# Substitutions in a nanobody against L-2-amino-thiazoline-4-carboxylic acid hydrolase

The starting design was a nanobody modeled against helices and a connecting loop of L-2-amino-thiazoline-4-carboxylic acid hydrolase. All structures and effects on binding described here were computed, and none was tested experimentally.

Target sequence: MTDPAVRAENLSQELDFAFRNRADLYRLFLDELTAELGAERAEAIMIRTIEQRGREVAAAAFADFGPNDAPAIGEAFLAVSPDGGRMYPTDVERSEHRIAFKVKRCPLKDAWVEAGVGEEKLATLCRIAGAFDRGLFEATGVRFDNVTWTPGHGSGCCHIALTNRDAA

Starting nanobody: QVQLVESGGGVVQPGRSLRLSCAASGFTYSNYFEGWYRQAPGKQRELVAYIISRSDIIRYADSVKGRFTISRDNSKNTMYLQMNSLKPEDTAVYYCARKVLSPSGKRYWGQGTQVTVSS

Numbering runs sequentially along each chain, without an antibody scheme. Target D64 formed salt bridges with K99 and R107 in the binder's third binding loop, CDR3, and a hydrogen bond with framework Y37. Next to it, target F65 lay against binder F33, Y50 and I52. Along a target helix, CDR2 met A72 and E75, while binder N31 and L101 met A79.

## T28→I

The candidate carrying T28→I ranked about level with the start. Neither side chain at this CDR1 position kept a lasting contact with the target, and the substitution was set aside.

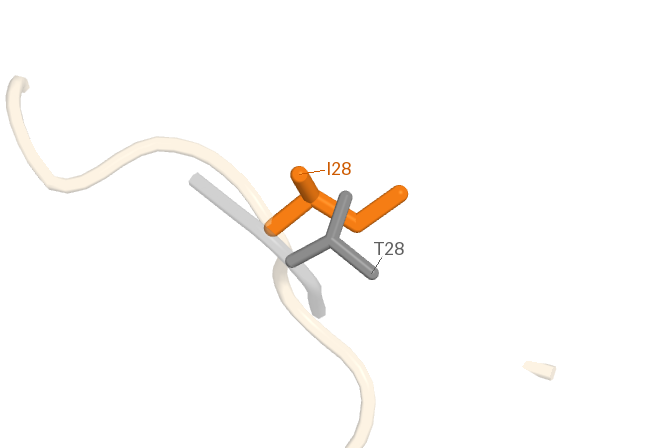
T28→I, with the old side chain gray and the new one orange; target residues, blue in close-ups, are too distant to appear here. Throughout, dashed lines are the polar contacts of just the one model drawn; the text counts only contacts that most of the models share.

## N31→K

N31→K in CDR1 left computed binding essentially unchanged and was not kept. Lysine rested against target A79 as asparagine had, and its charge gained no partner.

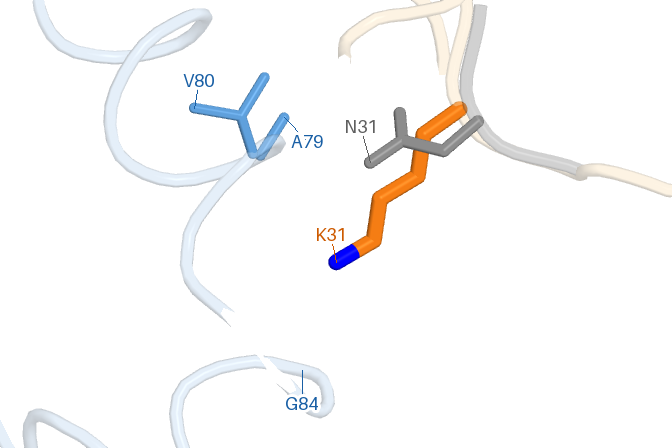
N31→K beside target A79, V80 and G84.

## K99→W

With K99→W, computed binding went down. Lysine had lain against target A61, hydrogen-bonded to its backbone and paired with D64. The candidate could not be placed reliably, plausibly because tryptophan is bulky and cannot form that salt bridge.

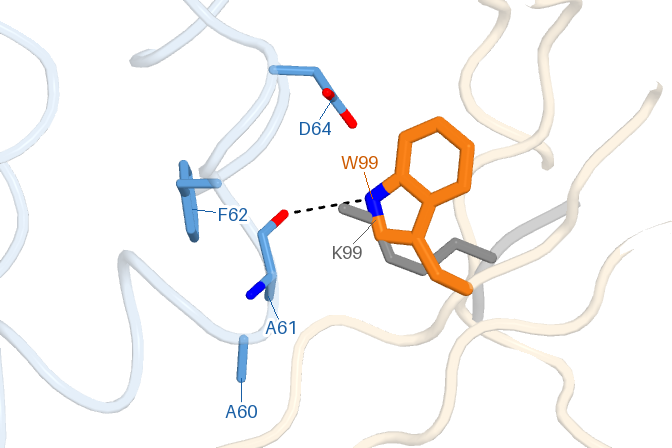
K99→W with target A60, A61, F62 and D64.

## Y50→D

Y50→D in CDR2 ranked lower than the start. The tyrosine ring had covered target F65 and A72, a nonpolar surface likely to suit a short, charged aspartate poorly. No dependable binding arrangement emerged.

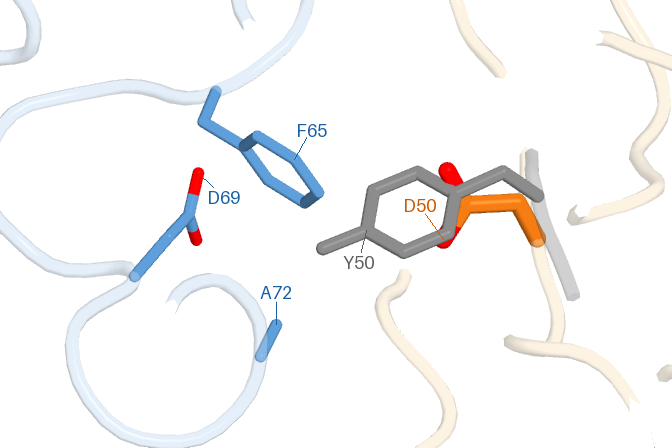
Y50→D near target F65, D69 and A72.

## P103→D

P103→D made little difference to the ranking, so proline stayed. This CDR3 residue had only grazed target V57, A60 and A61. Aspartate did likewise and also brushed target R53, without forming a salt bridge.

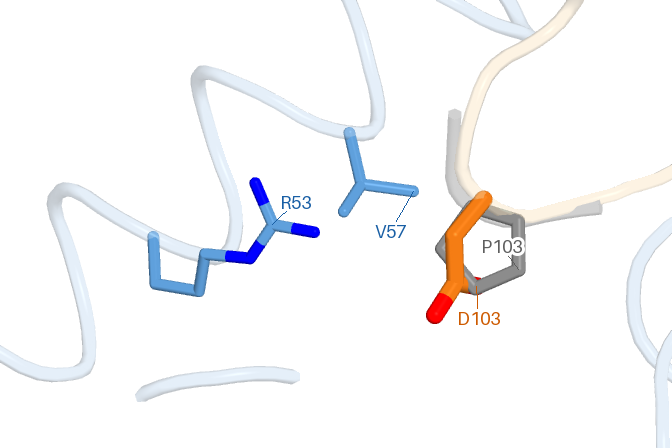
P103→D with target R53 and V57.

## F33→A

F33→A in CDR1 was computed to be unfavorable. Phenylalanine had pressed against target D64 and F65, which alanine's methyl group was probably too short to reach. The binder's placement became uncertain.

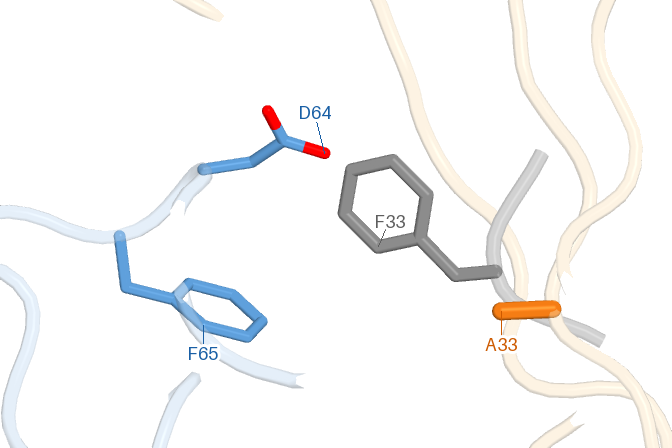
F33→A beside target D64 and F65.

## F33→R/L101→T

Computed binding fell sharply with F33→R/L101→T. Binder F33 had met target D64 and F65, and L101 had met A79. Making both polar may have weakened the nonpolar packing, but the model was unreliable and their effects could not be separated.

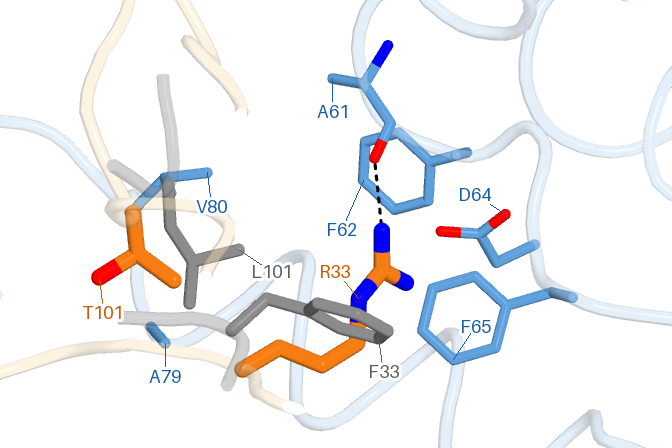
F33→R/L101→T with target residues including D64, F65, A79 and V80.

## I57→L

I57→L ranked higher than the start and became the best design so far. In CDR2, isoleucine had contacted target A72 and E75, whereas leucine contacted P71 and A72. Leucine branches farther from the backbone, which may have fitted it better to this nonpolar end of the helix.

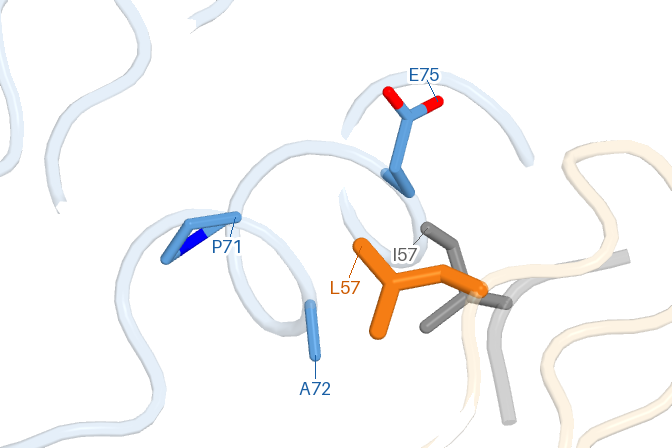
I57→L against target P71, A72 and E75.

## Y50→I/S102→M

Added to the L57 design, Y50→I/S102→M ranked far lower. Binder Y50 had covered target F65 and A72, while S102 in CDR3 had skimmed A61 and V80. Losing the ring or crowding CDR3 could have been responsible, but the new contacts were too uncertain to tell.

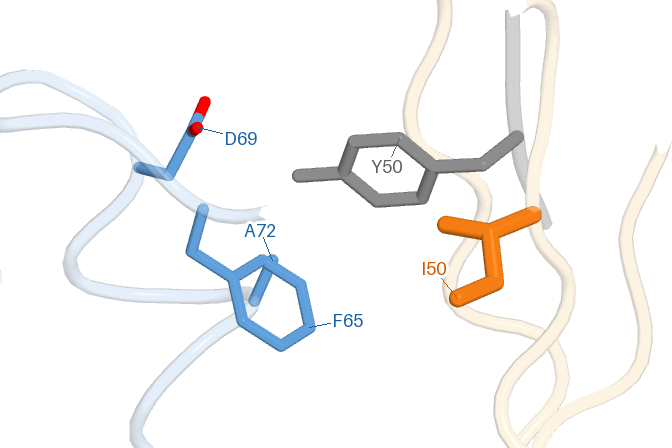
Y50→I, one of the pair, with target F65, D69 and A72.

## S55→E/R107→A

S55→E/R107→A lowered computed binding. Binder S55 had touched target E75, but glutamate held no lasting contact, perhaps through charge repulsion. A107 still touched target D64 but could not replace arginine's salt bridge.

The binder also shifted: its F33 left target D64, and its Y50 and I52 left F65. Binder L57 reached E75, while binder D62 approached the like-charged target E96. Neither substitution could be blamed alone.

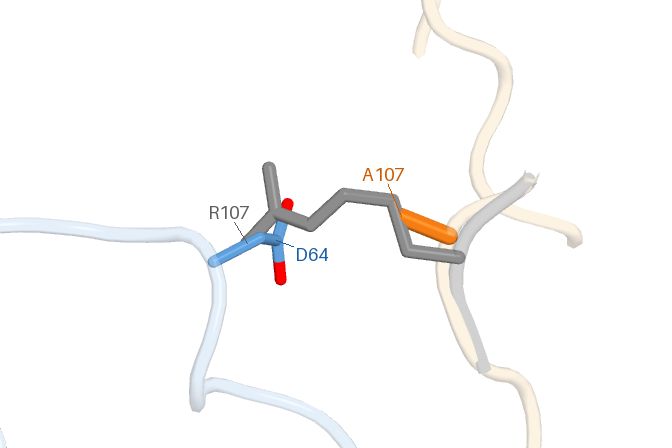
R107→A near target D64, with the old binder superimposed on the new pose.

## F33→Y/S104→A

F33→Y/S104→A was computed to be strongly unfavorable. Binder F33 had sat against target D64 and F65, whereas S104 had only brushed A60. Tyrosine's added hydroxyl may have fitted poorly, but no trustworthy arrangement emerged, and the alanine may also have mattered.

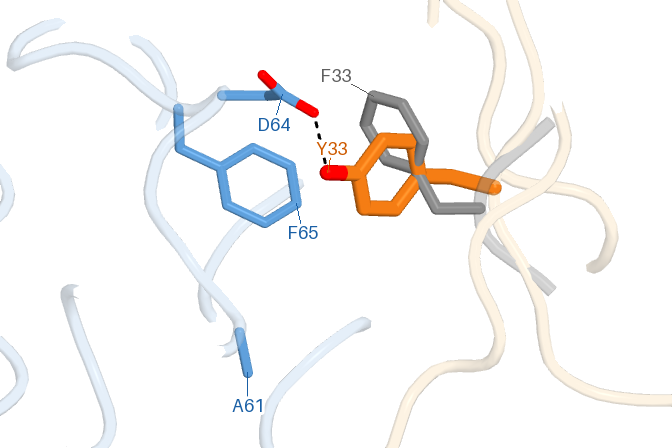
F33→Y with target A61, D64 and F65.

## S102→I

S102→I alone ranked far below the best design so far. Serine's marginal contacts with target A61 and V80 did not explain so large a loss, and the new placement was uncertain. A larger, branched side chain may have lacked room or distorted CDR3.

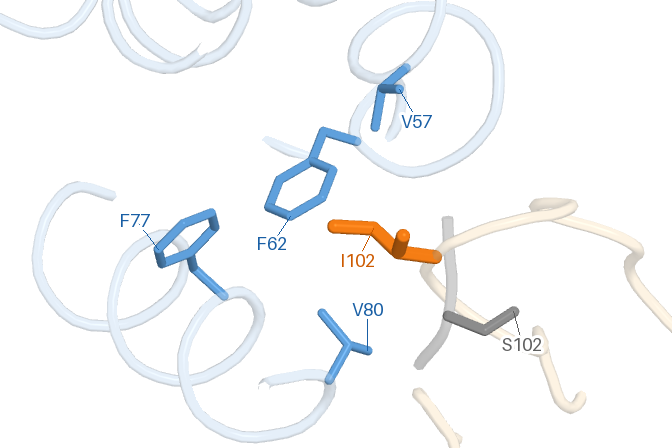
S102→I among target V57, F62, F77 and V80.

## F33→S

With F33→S, computed binding dropped steeply. The model no longer settled convincingly on the target. Like alanine, serine probably could not replace the ring against target D64 and F65, and its polarity may have added a penalty.

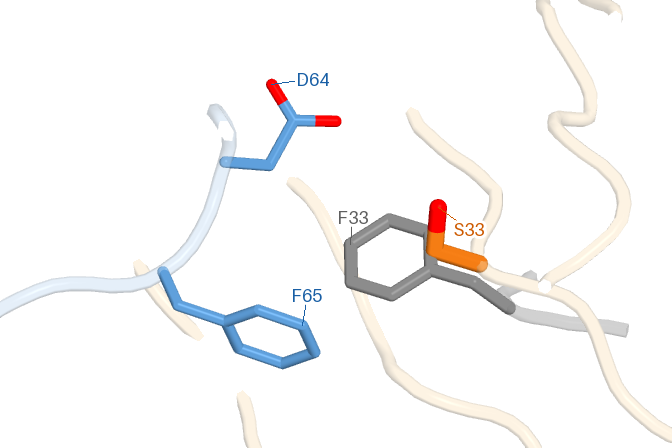
F33→S beside target D64 and F65.

## F33→M/R107→Q

The F33→M/R107→Q candidate ranked lower. A flexible chain replaced the ring at target D64 and F65, and neutral glutamine removed a charge that had paired with D64. Either could have contributed, and the resulting geometry was unresolved.

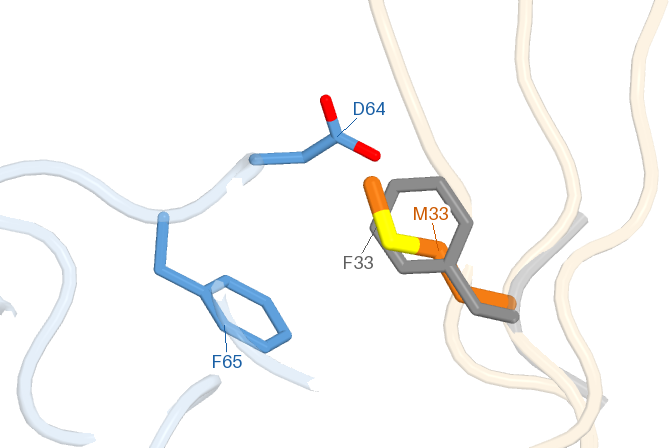
F33→M next to target D64 and F65.

## F33→L/K99→E

F33→L/K99→E was computed to be highly unfavorable. Leucine removed the ring beside target F65, and glutamate reversed a charge that had paired with target D64. Repulsion was a plausible cause, although there was no reliable structure and neither substitution was tried alone.

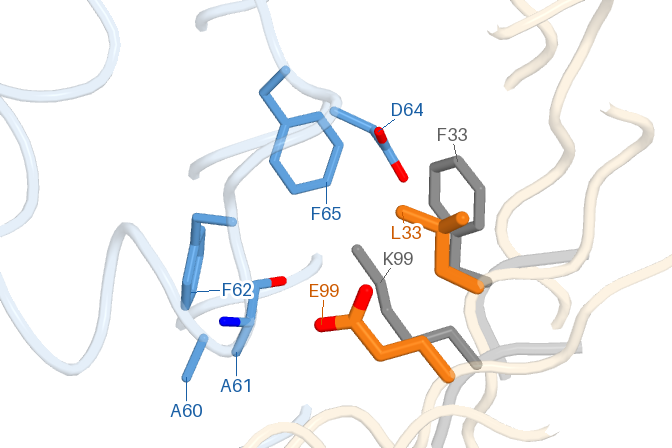
F33→L/K99→E with target A60, A61, F62, D64 and F65.

## S104→E

S104→E raised computed binding greatly and joined L57 in the best design so far. Glutamate, like serine, merely grazed target A60, so its own contacts did not explain the gain. Elsewhere, binder P103 settled against target V80, and binder L57 traded P71 for E75. The substitution may have acted indirectly, through how CDR3 sat.

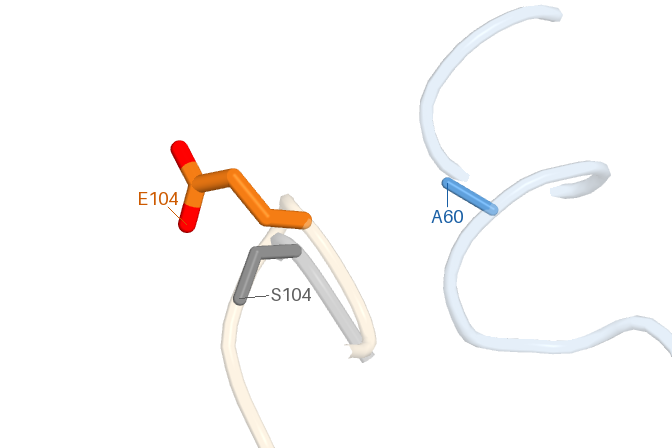
S104→E near target A60.

## L57→V/G105→A

On the design carrying L57 and E104, L57→V/G105→A ranked much lower. Valine kept the contacts with target A72 and E75, and alanine pressed on A60 and A61, which glycine had only skimmed. However, binder L101 moved from target A79 to V80, P103 lost V80, and I52 lost E75. The added methyl group may have displaced CDR3, though the shorter valine could also have contributed.

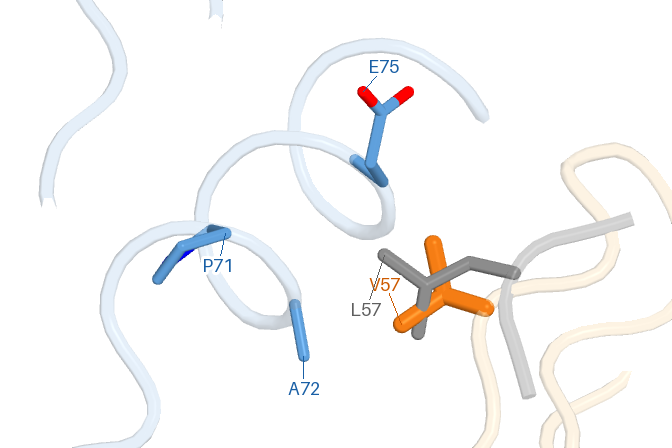
L57→V against target P71, A72 and E75.

## R54→T/D56→G

Computed binding went up with R54→T/D56→G, and both substitutions were kept. Neither original CDR2 residue had held a steady contact with the target. T54 now rested on target A79, G56 stayed free of lasting contacts, and binder L57 lost E75. Threonine's methyl group may have suited the alanine, or glycine may have eased the loop's turn, so the gain belonged to the pair.

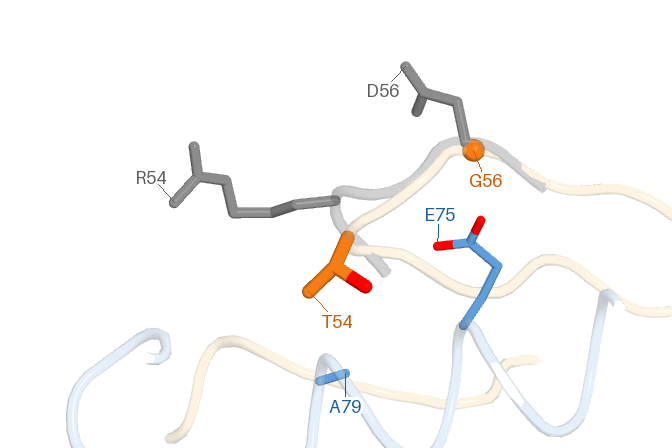
R54→T/D56→G with target E75 and A79.

## R54→T/D56→G/I57→L/S104→E and what the target favored

The best design overall carried R54→T/D56→G/I57→L/S104→E. It ranked far higher than the start, and its interface was predicted with confidence.

Final nanobody: QVQLVESGGGVVQPGRSLRLSCAASGFTYSNYFEGWYRQAPGKQRELVAYIISTSGLIRYADSVKGRFTISRDNSKNTMYLQMNSLKPEDTAVYYCARKVLSPEGKRYWGQGTQVTVSS

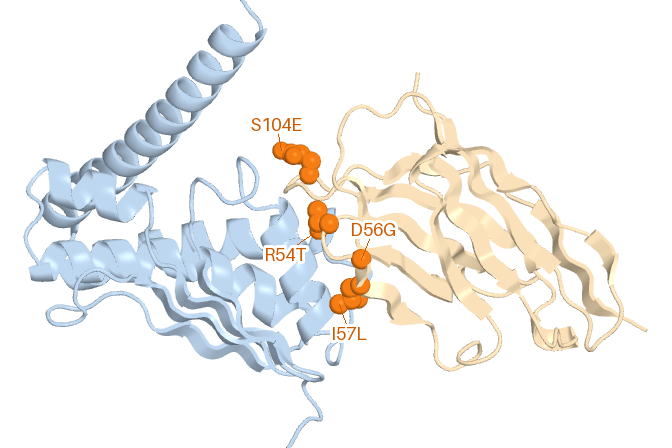
The final complex, with the target pale blue, the binder pale orange and side chains that differ from the start as orange spheres.

The predictions favored positive side chains at binder K99 and R107 facing target D64, accompanied by a hydrogen bond from Y37. Beside them, they favored aromatic rings at F33 and Y50 over target F65. Every candidate that replaced either ring or either charge ranked lower, although several carried a second substitution.

Along the helices, the favored contacts were largely nonpolar: binder L57 on target P71 and A72, T54 on A79, L101 on A76 and A79, and P103 on V57 and V80. Binder I52 and S55 lay against target E75, and N31 hydrogen-bonded to the backbone of A79.

In CDR3, the predictions favored glutamate at 104, a small serine at 102 and, less certainly, glycine at 105. They argued against adding bulk at those small residues, removing the rings over target F65, or neutralizing or reversing the charges around target D64.